# An antibody Fv against a fungal A/B barrel protein

The surface covered by this antibody was mostly helical, running from an acidic stretch to a cluster of hydrophobic side chains. It belonged to a stress-response A/B barrel domain-containing protein from Tremellomycetes. All structures and binding outcomes here came from computation, and none was measured.

Target: MNPVTHIVSFKFNAKASADDQAGLYRALLNLKDACKKDGKPYILSAKGGRQISKEPFHHDMQIGFILEFASSEDLDYYCDHDEAHQAFIKEWAVPERGICDGVVVLDFEEGWKGA

Starting antibody: VH: EVQLLESGGGLVQPGGSLRLSCAASGFVMWPHGVSWVRQAPGKGLEWVSAIIGDGDETYYADSVKGRFTISRDNSKNTLYLQMNSLRDEDTAVYYCAKLSVRGRRYRLADWGQGTLVTVSS VL: DIQMTQSPSSLSASVGDRVTITCQASQDIDDNLNWYQQRPGKAPKLLIFEADELYTGVPSRFSGSGSGTDFTFTISSLQPEDIATYYCQQTYEFPWTFGQGTKLEIK

Predicted complex (target, then binder):
Amino acid sequence: MNPVTHIVSFKFNAKASADDQAGLYRALLNLKDACKKDGKPYILSAKGGRQISKEPFHHDMQIGFILEFASSEDLDYYCDHDEAHQAFIKEWAVPERGICDGVVVLDFEEGWKGA
Amino acid sequence: EVQLLESGGGLVQPGGSLRLSCAASGFVMWPHGVSWVRQAPGKGLEWVSAIIGDGDETYYADSVKGRFTISRDNSKNTLYLQMNSLRDEDTAVYYCAKLSVRGRRYRLADWGQGTLVTVSS
Amino acid sequence: DIQMTQSPSSLSASVGDRVTITCQASQDIDDNLNWYQQRPGKAPKLLIFEADELYTGVPSRFSGSGSGTDFTFTISSLQPEDIATYYCQQTYEFPWTFGQGTKLEIK
């Protein structure tokens, strides 16, 4: 099994307050501690920050995160079953919450040879 | 604890309309794709429609294009299938299913128990 | 459209037997192949995805293999609760399509 890197970034709408943005940021980083599988944390690392690239290819994303998982099975559990992750989505990311205008997600395993 | 509950099935005449609902609980529907699959009595599974992506992109089997419309209401955590111009061959149990995905590799991870639609004169 | 052809259409086997079902795609679908089980009177459930990945909670006696156009589903030791119809499905391109199904019975 190969480790998986989960990259996620958010674009806030113009009405998202500073408190809304900070709340989402902290809540996502807290998932490392809050997400449990069989009562144990399974996210290997989580880090994030503000978008600071000067290159124009950011598509208006304003914050980004990198989460590391030990396997694709752990990532599948995170996406499909984890209750803390589902609570995060419901509180912060759903369109009805009204603070996000976009989300980009990239997941990859190391070891791809390019062909 | 993912649960999907279909409703709105029943008896309808050819040319009629029905709207199916699928209420989701135990997960937030919005970040996931969802799909309708049907099964005519004594027959196999037939994919009908899916709604996926952050823009709610919709896709249909050729047999239902122009007659069926998939939609969802994220505030109610509910998927819909509007079925118009119904035909005898639309008679089936209709299942809704939560999609799981890796890249563009989709699968129907969790299924409801189905609702029966009967189209008969 | 991609057509999925399962073989056999039905089979009977004894408890403890090794059971093999095949699925052939009409074009290369890489590993975009899922296997589902439908017990009589029940909704389908996912067993195998990406040709050979076991879905969570599915017993290890179930397995899948293959890529491209030819795929195999195996039950290593048949159990009484495995009476069901089994379907393959491609999700390589729309419209998504299922095989016609394989009905498995216990002798």
């Amino acid at each position: 099994m190969n480790p998986v890197t989960h990259i996620v970034s958010f674009k806030f709408n113009a009405k998202a307050s500073a408190d809304d943005q900070a709340g989402l940021y902290r809540a996502l980083l807290n998932l490392k501690d809050a997400c449990k599988k069989d009562g144990k944390p399974y996210i290997l690392s989580a880090k994030g920050g503000r978008q600071i690239s000067k290159e124009p290819f950011h598509h208006d994303m304003q914050i980004g995160f990198i989460l590391e998982f030990a396997s694709s099975e752990d990532l599948d559990y995170y996406c499909d079953h984890d209750e803390a992750h589902q609570a995060f989505i419901k509180e912060w990311a759903v369109p009805e919450r009204g603070i996000c205008d976009g989300v980009v997600v990239l997941d990859f395993e190391e070891g791809w040879k390019g062909a | 604890e993912v649960q999907l509950l279909e409703s709105g099935g029943g008896l309808v005449q050819p040319g009629g309309s029905l709207r199916l609902s699928c209420a989701a609980s135990g997960f937030v529907m919005w970040p996931h794709g969802v799909s309708w699959v049907r099964q005519a009595p004594g027959k196999g599974l037939e994919w009908v429609s899916a709604i996926i992506g952050d823009g709610d992109e919709t896709y249909y089997a050729d047999s239902v294009k122009g007659r069926f419309t998939i939609s969802r209401d994220n505030s109610k955590n509910t998927l819909y299938l509007q079925m118009n111009s119904l035909r005898d061959e639309d008679t089936a149990v209709y299942y809704c299913a939560k999609l799981s995905v890796r890249g563009r590799r989709y699968r129907l991870a969790d299924w409801g128990q189905g609702t029966l639609v009967t189209v008969s004169s | 459209d991609i057509q999925m052809t399962q073989s056999p259409s039905s089979l009977s086997a004894s408890v403890g037997d090794r059971v093999t079902i095949t699925c052939q795609a009409s074009q290369d679908i890489d590993d975009n192949l899922n296997w589902y089980q439908q017990r009589p009177g029940k909704a389908p459930k996912l067993l195998i995805f990406e040709a050979d990945e076991l879905y969570t909670g599915v017993p290890s006696r179930f397995s899948g293999s293959g890529s491209g156009t030819d795929f195999t589903f195996t039950i290593s030791s048949l159990q009484p609760e495995d009476i069901a119809t089994y379907y393959c499905q491609q999700t390589y391109e729309f419209p998504w399509t299922f095989g016609q199904g394989t009905k498995l019975e216990i002798k």

Numbering runs sequentially along each chain. Antibody residues are marked VH or VL, and unmarked residues belong to the target.

Initially, VH V28, VH W30 and VH P31 in CDR-H1 covered I89, K90, A93, V94 and P95. In CDR-H3, VH K98 and VH S100 engaged D80, while VH R102 and VH R107 formed salt bridges with D76. Each mutant was compared with its parent, the best design up to that point.

## VH V28→A and P31→R

With VH V28→A and P31→R, predicted binding was weaker, and the parent stayed. Both original side chains had rested against I89, and the mutant could not be placed reliably. Shrinking one and charging the other probably suited that hydrophobic spot poorly.

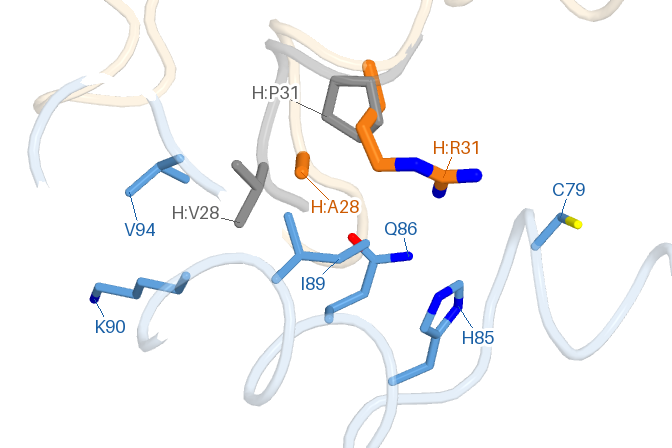
VH V28→A and P31→R near Q86, I89 and K90, with old side chains gray, new ones orange and target residues blue. Here and below, any dashes link polar atoms that lie close in one sampled model; only those that persist from model to model count as bonds in the text.

## VH P31→T and G55→K

VH P31→T and G55→K raised predicted affinity, making this mutant the parent. Threonine kept proline's contact with I89, and VH 55 had no lasting contact before or after. A backbone hydrogen bond to Q86 moved from VH V28 to VH G26. Removing proline may have let the loop settle differently, but neither mutation was tested alone.

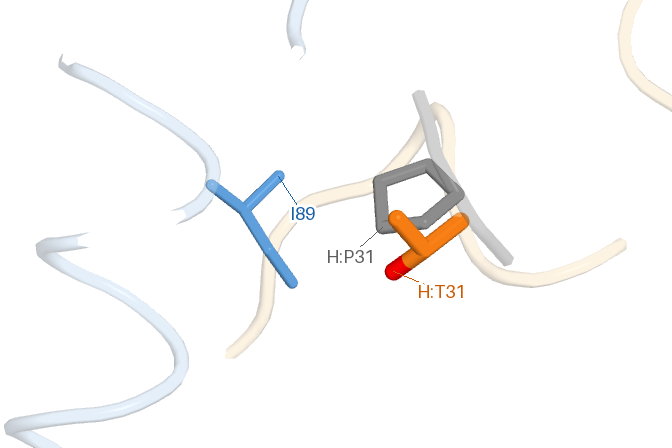
VH P31→T beside I89.

## VH K98→R and D110→E, VL N32→Y

The mutant carrying VH K98→R, VH D110→E and VL N32→Y was predicted to bind more tightly and became the parent. Where lysine had formed a salt bridge with D80, arginine lay against that residue and hydrogen-bonded to its backbone. The longer VH E110 just reached H81, and VH R102 gained packing against D76. VL 32 remained without a stable contact. A closer fit along the acidic stretch may explain the gain.

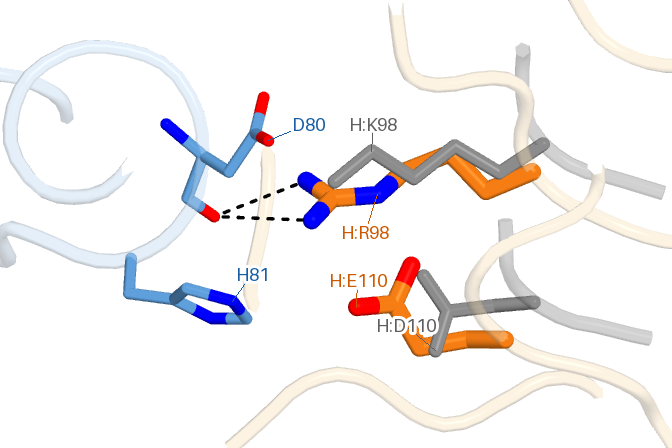
VH K98→R and D110→E beside D80 and H81.

## VH F27→Y and R98→K

After VH F27→Y and R98→K, predicted affinity fell sharply, and both were dropped. Tyrosine pressed against Q86, which phenylalanine had only grazed. Lysine kept the bond to the D80 backbone but lost arginine's packing, as VH R102 did at D76. The added contact apparently did not compensate.

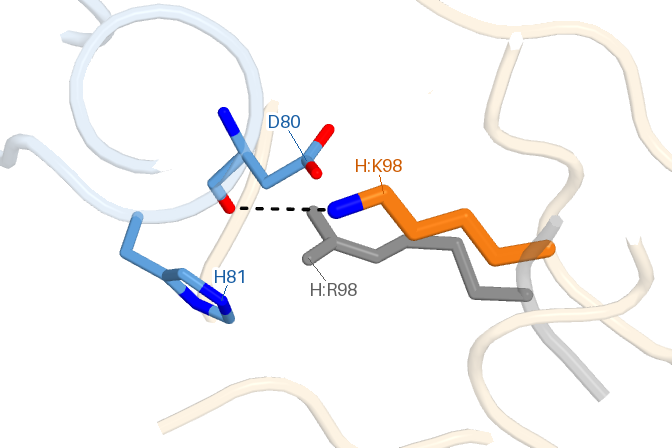
VH R98→K beside D80 and H81.

## VH W30→F, H32→W and V101→R

VH W30→F, H32→W and V101→R were strongly disfavored by the calculation. The smaller ring at VH 30 held V94 and P95 but gave up I89 and A93. At VH 32, bulk against C79 and D80 replaced a hydrogen bond to D80, while VH 101 still had no regular partner.

The antibody shifted, gaining CDR-H2 hydrogen bonds to the backbones of D101 and V103. However, VH T31 left I89, VH R98 and VH S100 loosened their hold on D80, and VH D73 approached the like-charged E96.

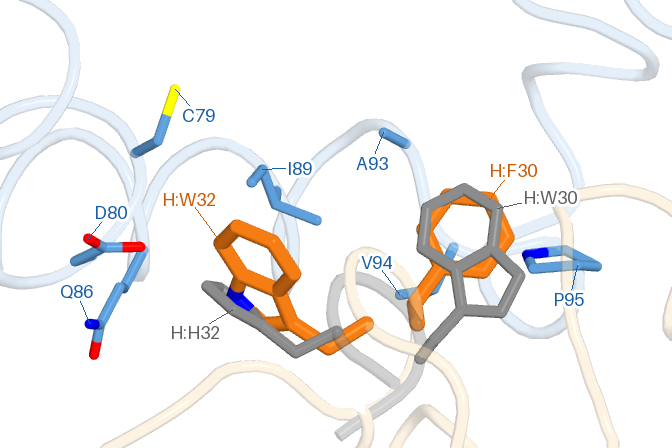
VH W30→F and H32→W with C79, D80, I89, A93, V94 and P95.

## VH T31→L, VL Y55→R

VH T31→L with VL Y55→R gave weaker predicted binding. Leucine still met I89, but arginine lost tyrosine's light touch on H81. The cost may have arisen elsewhere: D76 lost its salt bridge with VH R107 and its packing with VH R102, and VH D73 again neared E96.

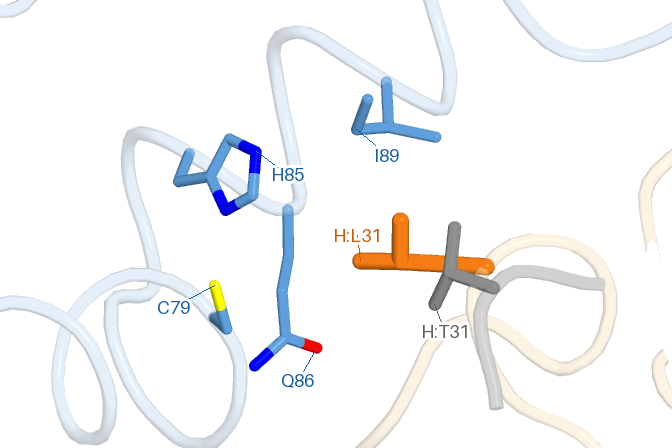
VH T31→L near C79, H85, Q86 and I89.

## VH E110→P, VL Y55→E and T56→S

Combining VH E110→P with VL Y55→E and T56→S lowered predicted affinity. Each original residue had brushed H81, and no replacement did so consistently. VH R102 also stopped packing against D76, suggesting that changes at the rim could disturb CDR-H3.

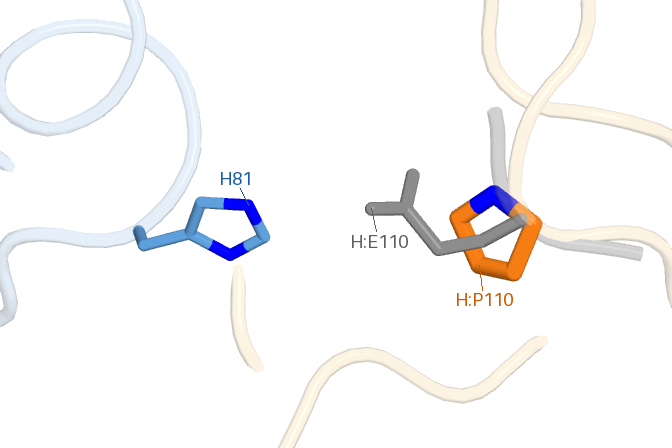
VH E110→P near H81.

## VH R98→K and E110→D

With the reversions VH R98→K and E110→D, the antibody was predicted to bind more weakly. Lysine kept the D80 backbone bond and restored the salt bridge, and VH S75 regained E96. Yet arginine's packing and glutamate's touch on H81 were gone. Because VL Y32 remained, this comparison supported the VH R98 and VH E110 pair, without separating the two.

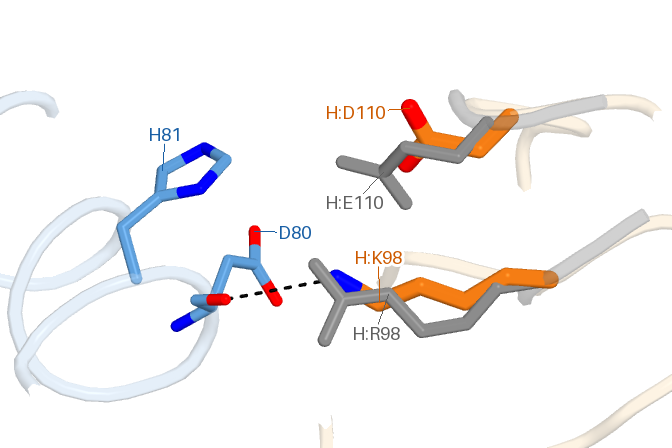
VH R98→K and E110→D beside D80 and H81.

## VH R98→Q, VL Y55→M

VH R98→Q and VL Y55→M were disfavored by the calculation. Glutamine lost the hold on D80, perhaps because it is shorter than arginine and uncharged. Methionine gave up the faint contact with H81.

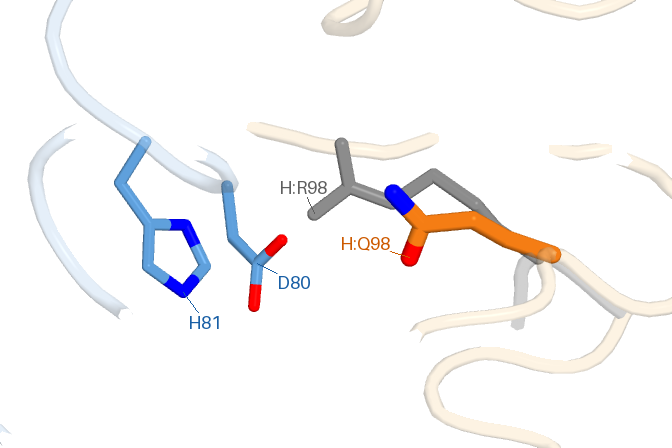
VH R98→Q near D80 and H81.

## VH V34→F, VL T56→S

For VH V34→F with VL T56→S, predicted binding was stronger, and this mutant became the parent. Neither residue at VH 34 steadily touched the target, and serine lost threonine's marginal contact with H81. The contacts did not explain the gain.

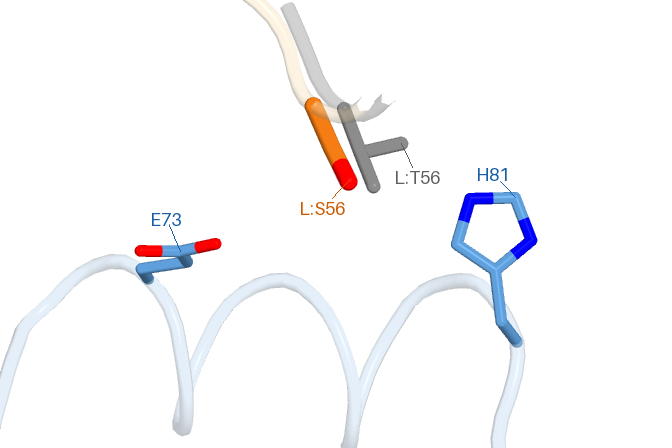
VL T56→S near E73 and H81.

## VH H32→Y, VL S56→T and F94→P

When VH H32→Y joined VL S56→T and F94→P, predicted affinity fell, leaving the parent in place. Tyrosine exchanged histidine's hydrogen bond to D80 for bonds to Q86 and the C79 backbone. VL T56 grazed H81 again, and VL 94 stayed out of steady contact. The D80 bond may have been worth more than its replacements, though the new proline could also have mattered.

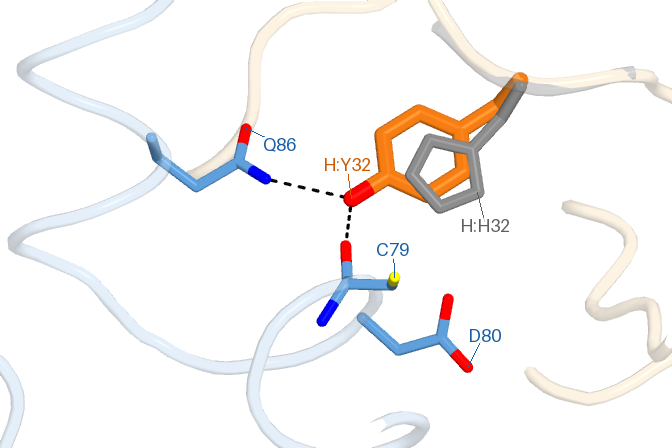
VH H32→Y among C79, D80 and Q86.

## VH F27→N, T31→V and R102→F

VH F27→N, T31→V and R102→F made predicted binding much weaker, and no dependable complex emerged. In the parent, these positions had respectively skimmed Q86, met I89 and formed a salt bridge with D76. Phenylalanine cannot pair with a charge, which offered one plausible cause.

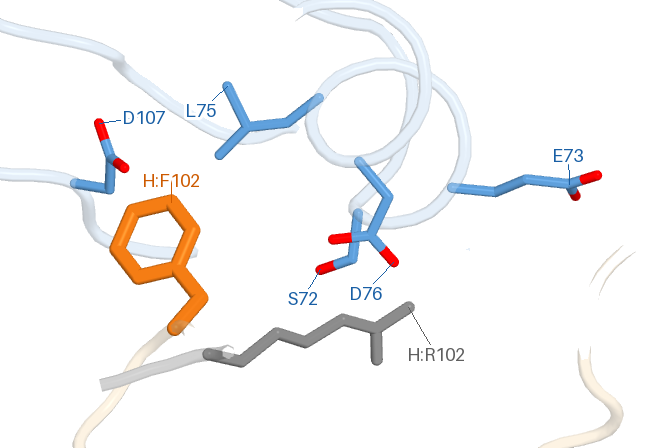
VH R102→F near S72, E73 and D76, with the mutant overlaid on the parent's pose.

## VH F27→H and W30→M

The VH F27→H and W30→M mutant was predicted to bind far more weakly, and its placement was uncertain. Methionine probably could not match tryptophan's broad cover of I89, A93, V94 and P95. VH F27 had hardly reached Q86, but may have helped shape the loop.

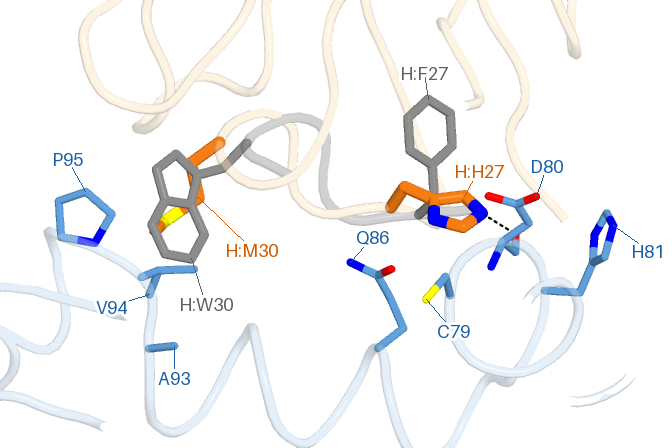
VH F27→H and W30→M with Q86, A93, V94 and P95.

## VH H32→Y and R98→K, VL Y55→H

With VH H32→Y, VH R98→K and VL Y55→H, predicted affinity fell steeply. Tyrosine bonded to D80 as well as the C79 backbone this time, but VH K98 and VH S100 let go of D80. VL 55 slipped from H81, and VH R102 lost S72 and D76. Much of CDR-H3 appeared to have disengaged.

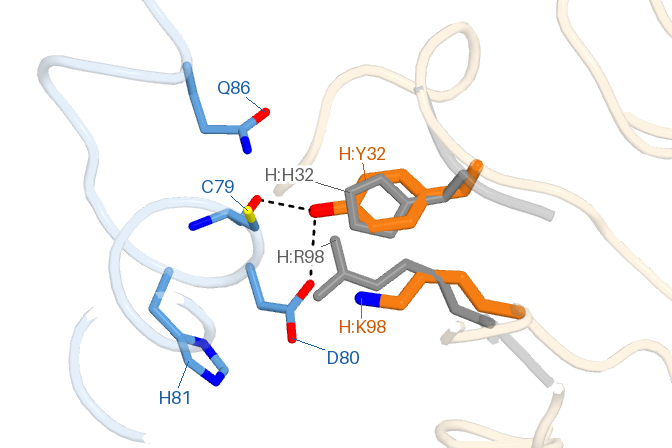
VH H32→Y and R98→K near C79, D80, H81 and Q86.

## VH H32→S, R98→Y and R102→K

VH H32→S, R98→Y and R102→K were heavily disfavored by the calculation, which found no trustworthy binding arrangement. The replaced residues had held D80 and D76, so changing them together probably dismantled much of that polar network.

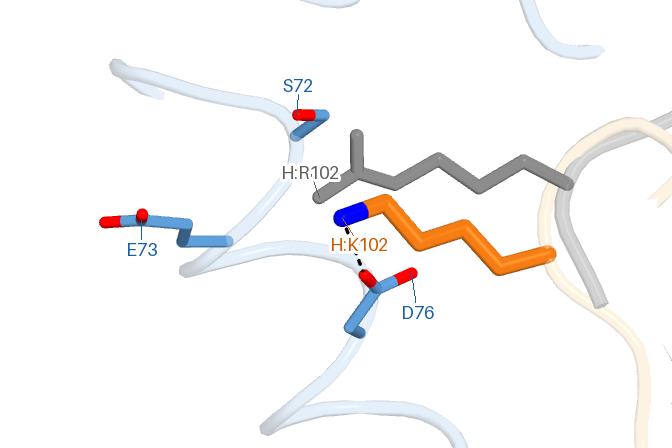
VH R102→K near S72, E73 and D76.

## The resulting antibody

The best design was the mutant that added VH V34→F and VL T56→S. It also inherited VH P31→T, G55→K, K98→R and D110→E, plus VL N32→Y. Its predicted binding was much stronger than that of the starting antibody, and its interface was modelled with confidence.

Final antibody: VH: EVQLLESGGGLVQPGGSLRLSCAASGFVMWTHGFSWVRQAPGKGLEWVSAIIGDKDETYYADSVKGRFTISRDNSKNTLYLQMNSLRDEDTAVYYCARLSVRGRRYRLAEWGQGTLVTVSS VL: DIQMTQSPSSLSASVGDRVTITCQASQDIDDYLNWYQQRPGKAPKLLIFEADELYSGVPSRFSGSGSGTDFTFTISSLQPEDIATYYCQQTYEFPWTFGQGTKLEIK

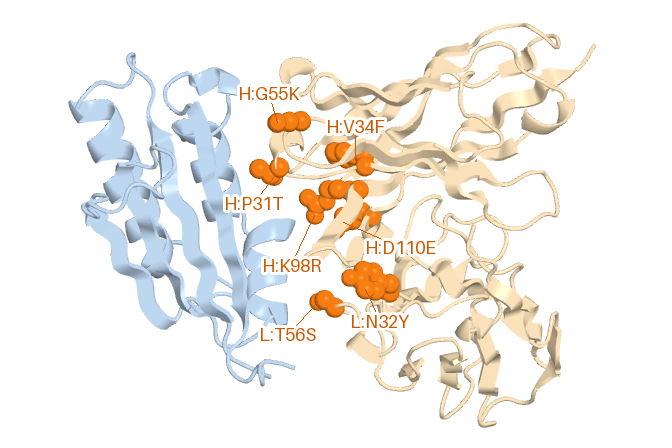
The final complex, with the target pale blue, the antibody pale orange and mutated side chains as orange spheres.

## What this target wants from a binder

The predictions favored an interface carried by VH. At the hydrophobic end, they preferred a broad aromatic at VH W30, spanning I89, A93, V94 and P95. Compact VH V28 and VH T31 sat against I89, with the VH V28 backbone bonded to Q86.

At the acidic end, they favored hydrogen-bond donors and long positive side chains: VH H32, VH R98 and VH S100 around D80, and VH R102 and VH R107 at D76. Charge alone seemed insufficient, since every mutant returning lysine to VH 98 had lower predicted affinity.

The calculations argued against shrinking VH W30, enlarging VH H32, or replacing VH F27, VH R98, VH R102 or VL Y55. Mutations always came in groups, so these single-position preferences remain inferences. Overall, the predictions favored holding D76, D80 and the hydrophobic cluster together over trading them for new contacts elsewhere.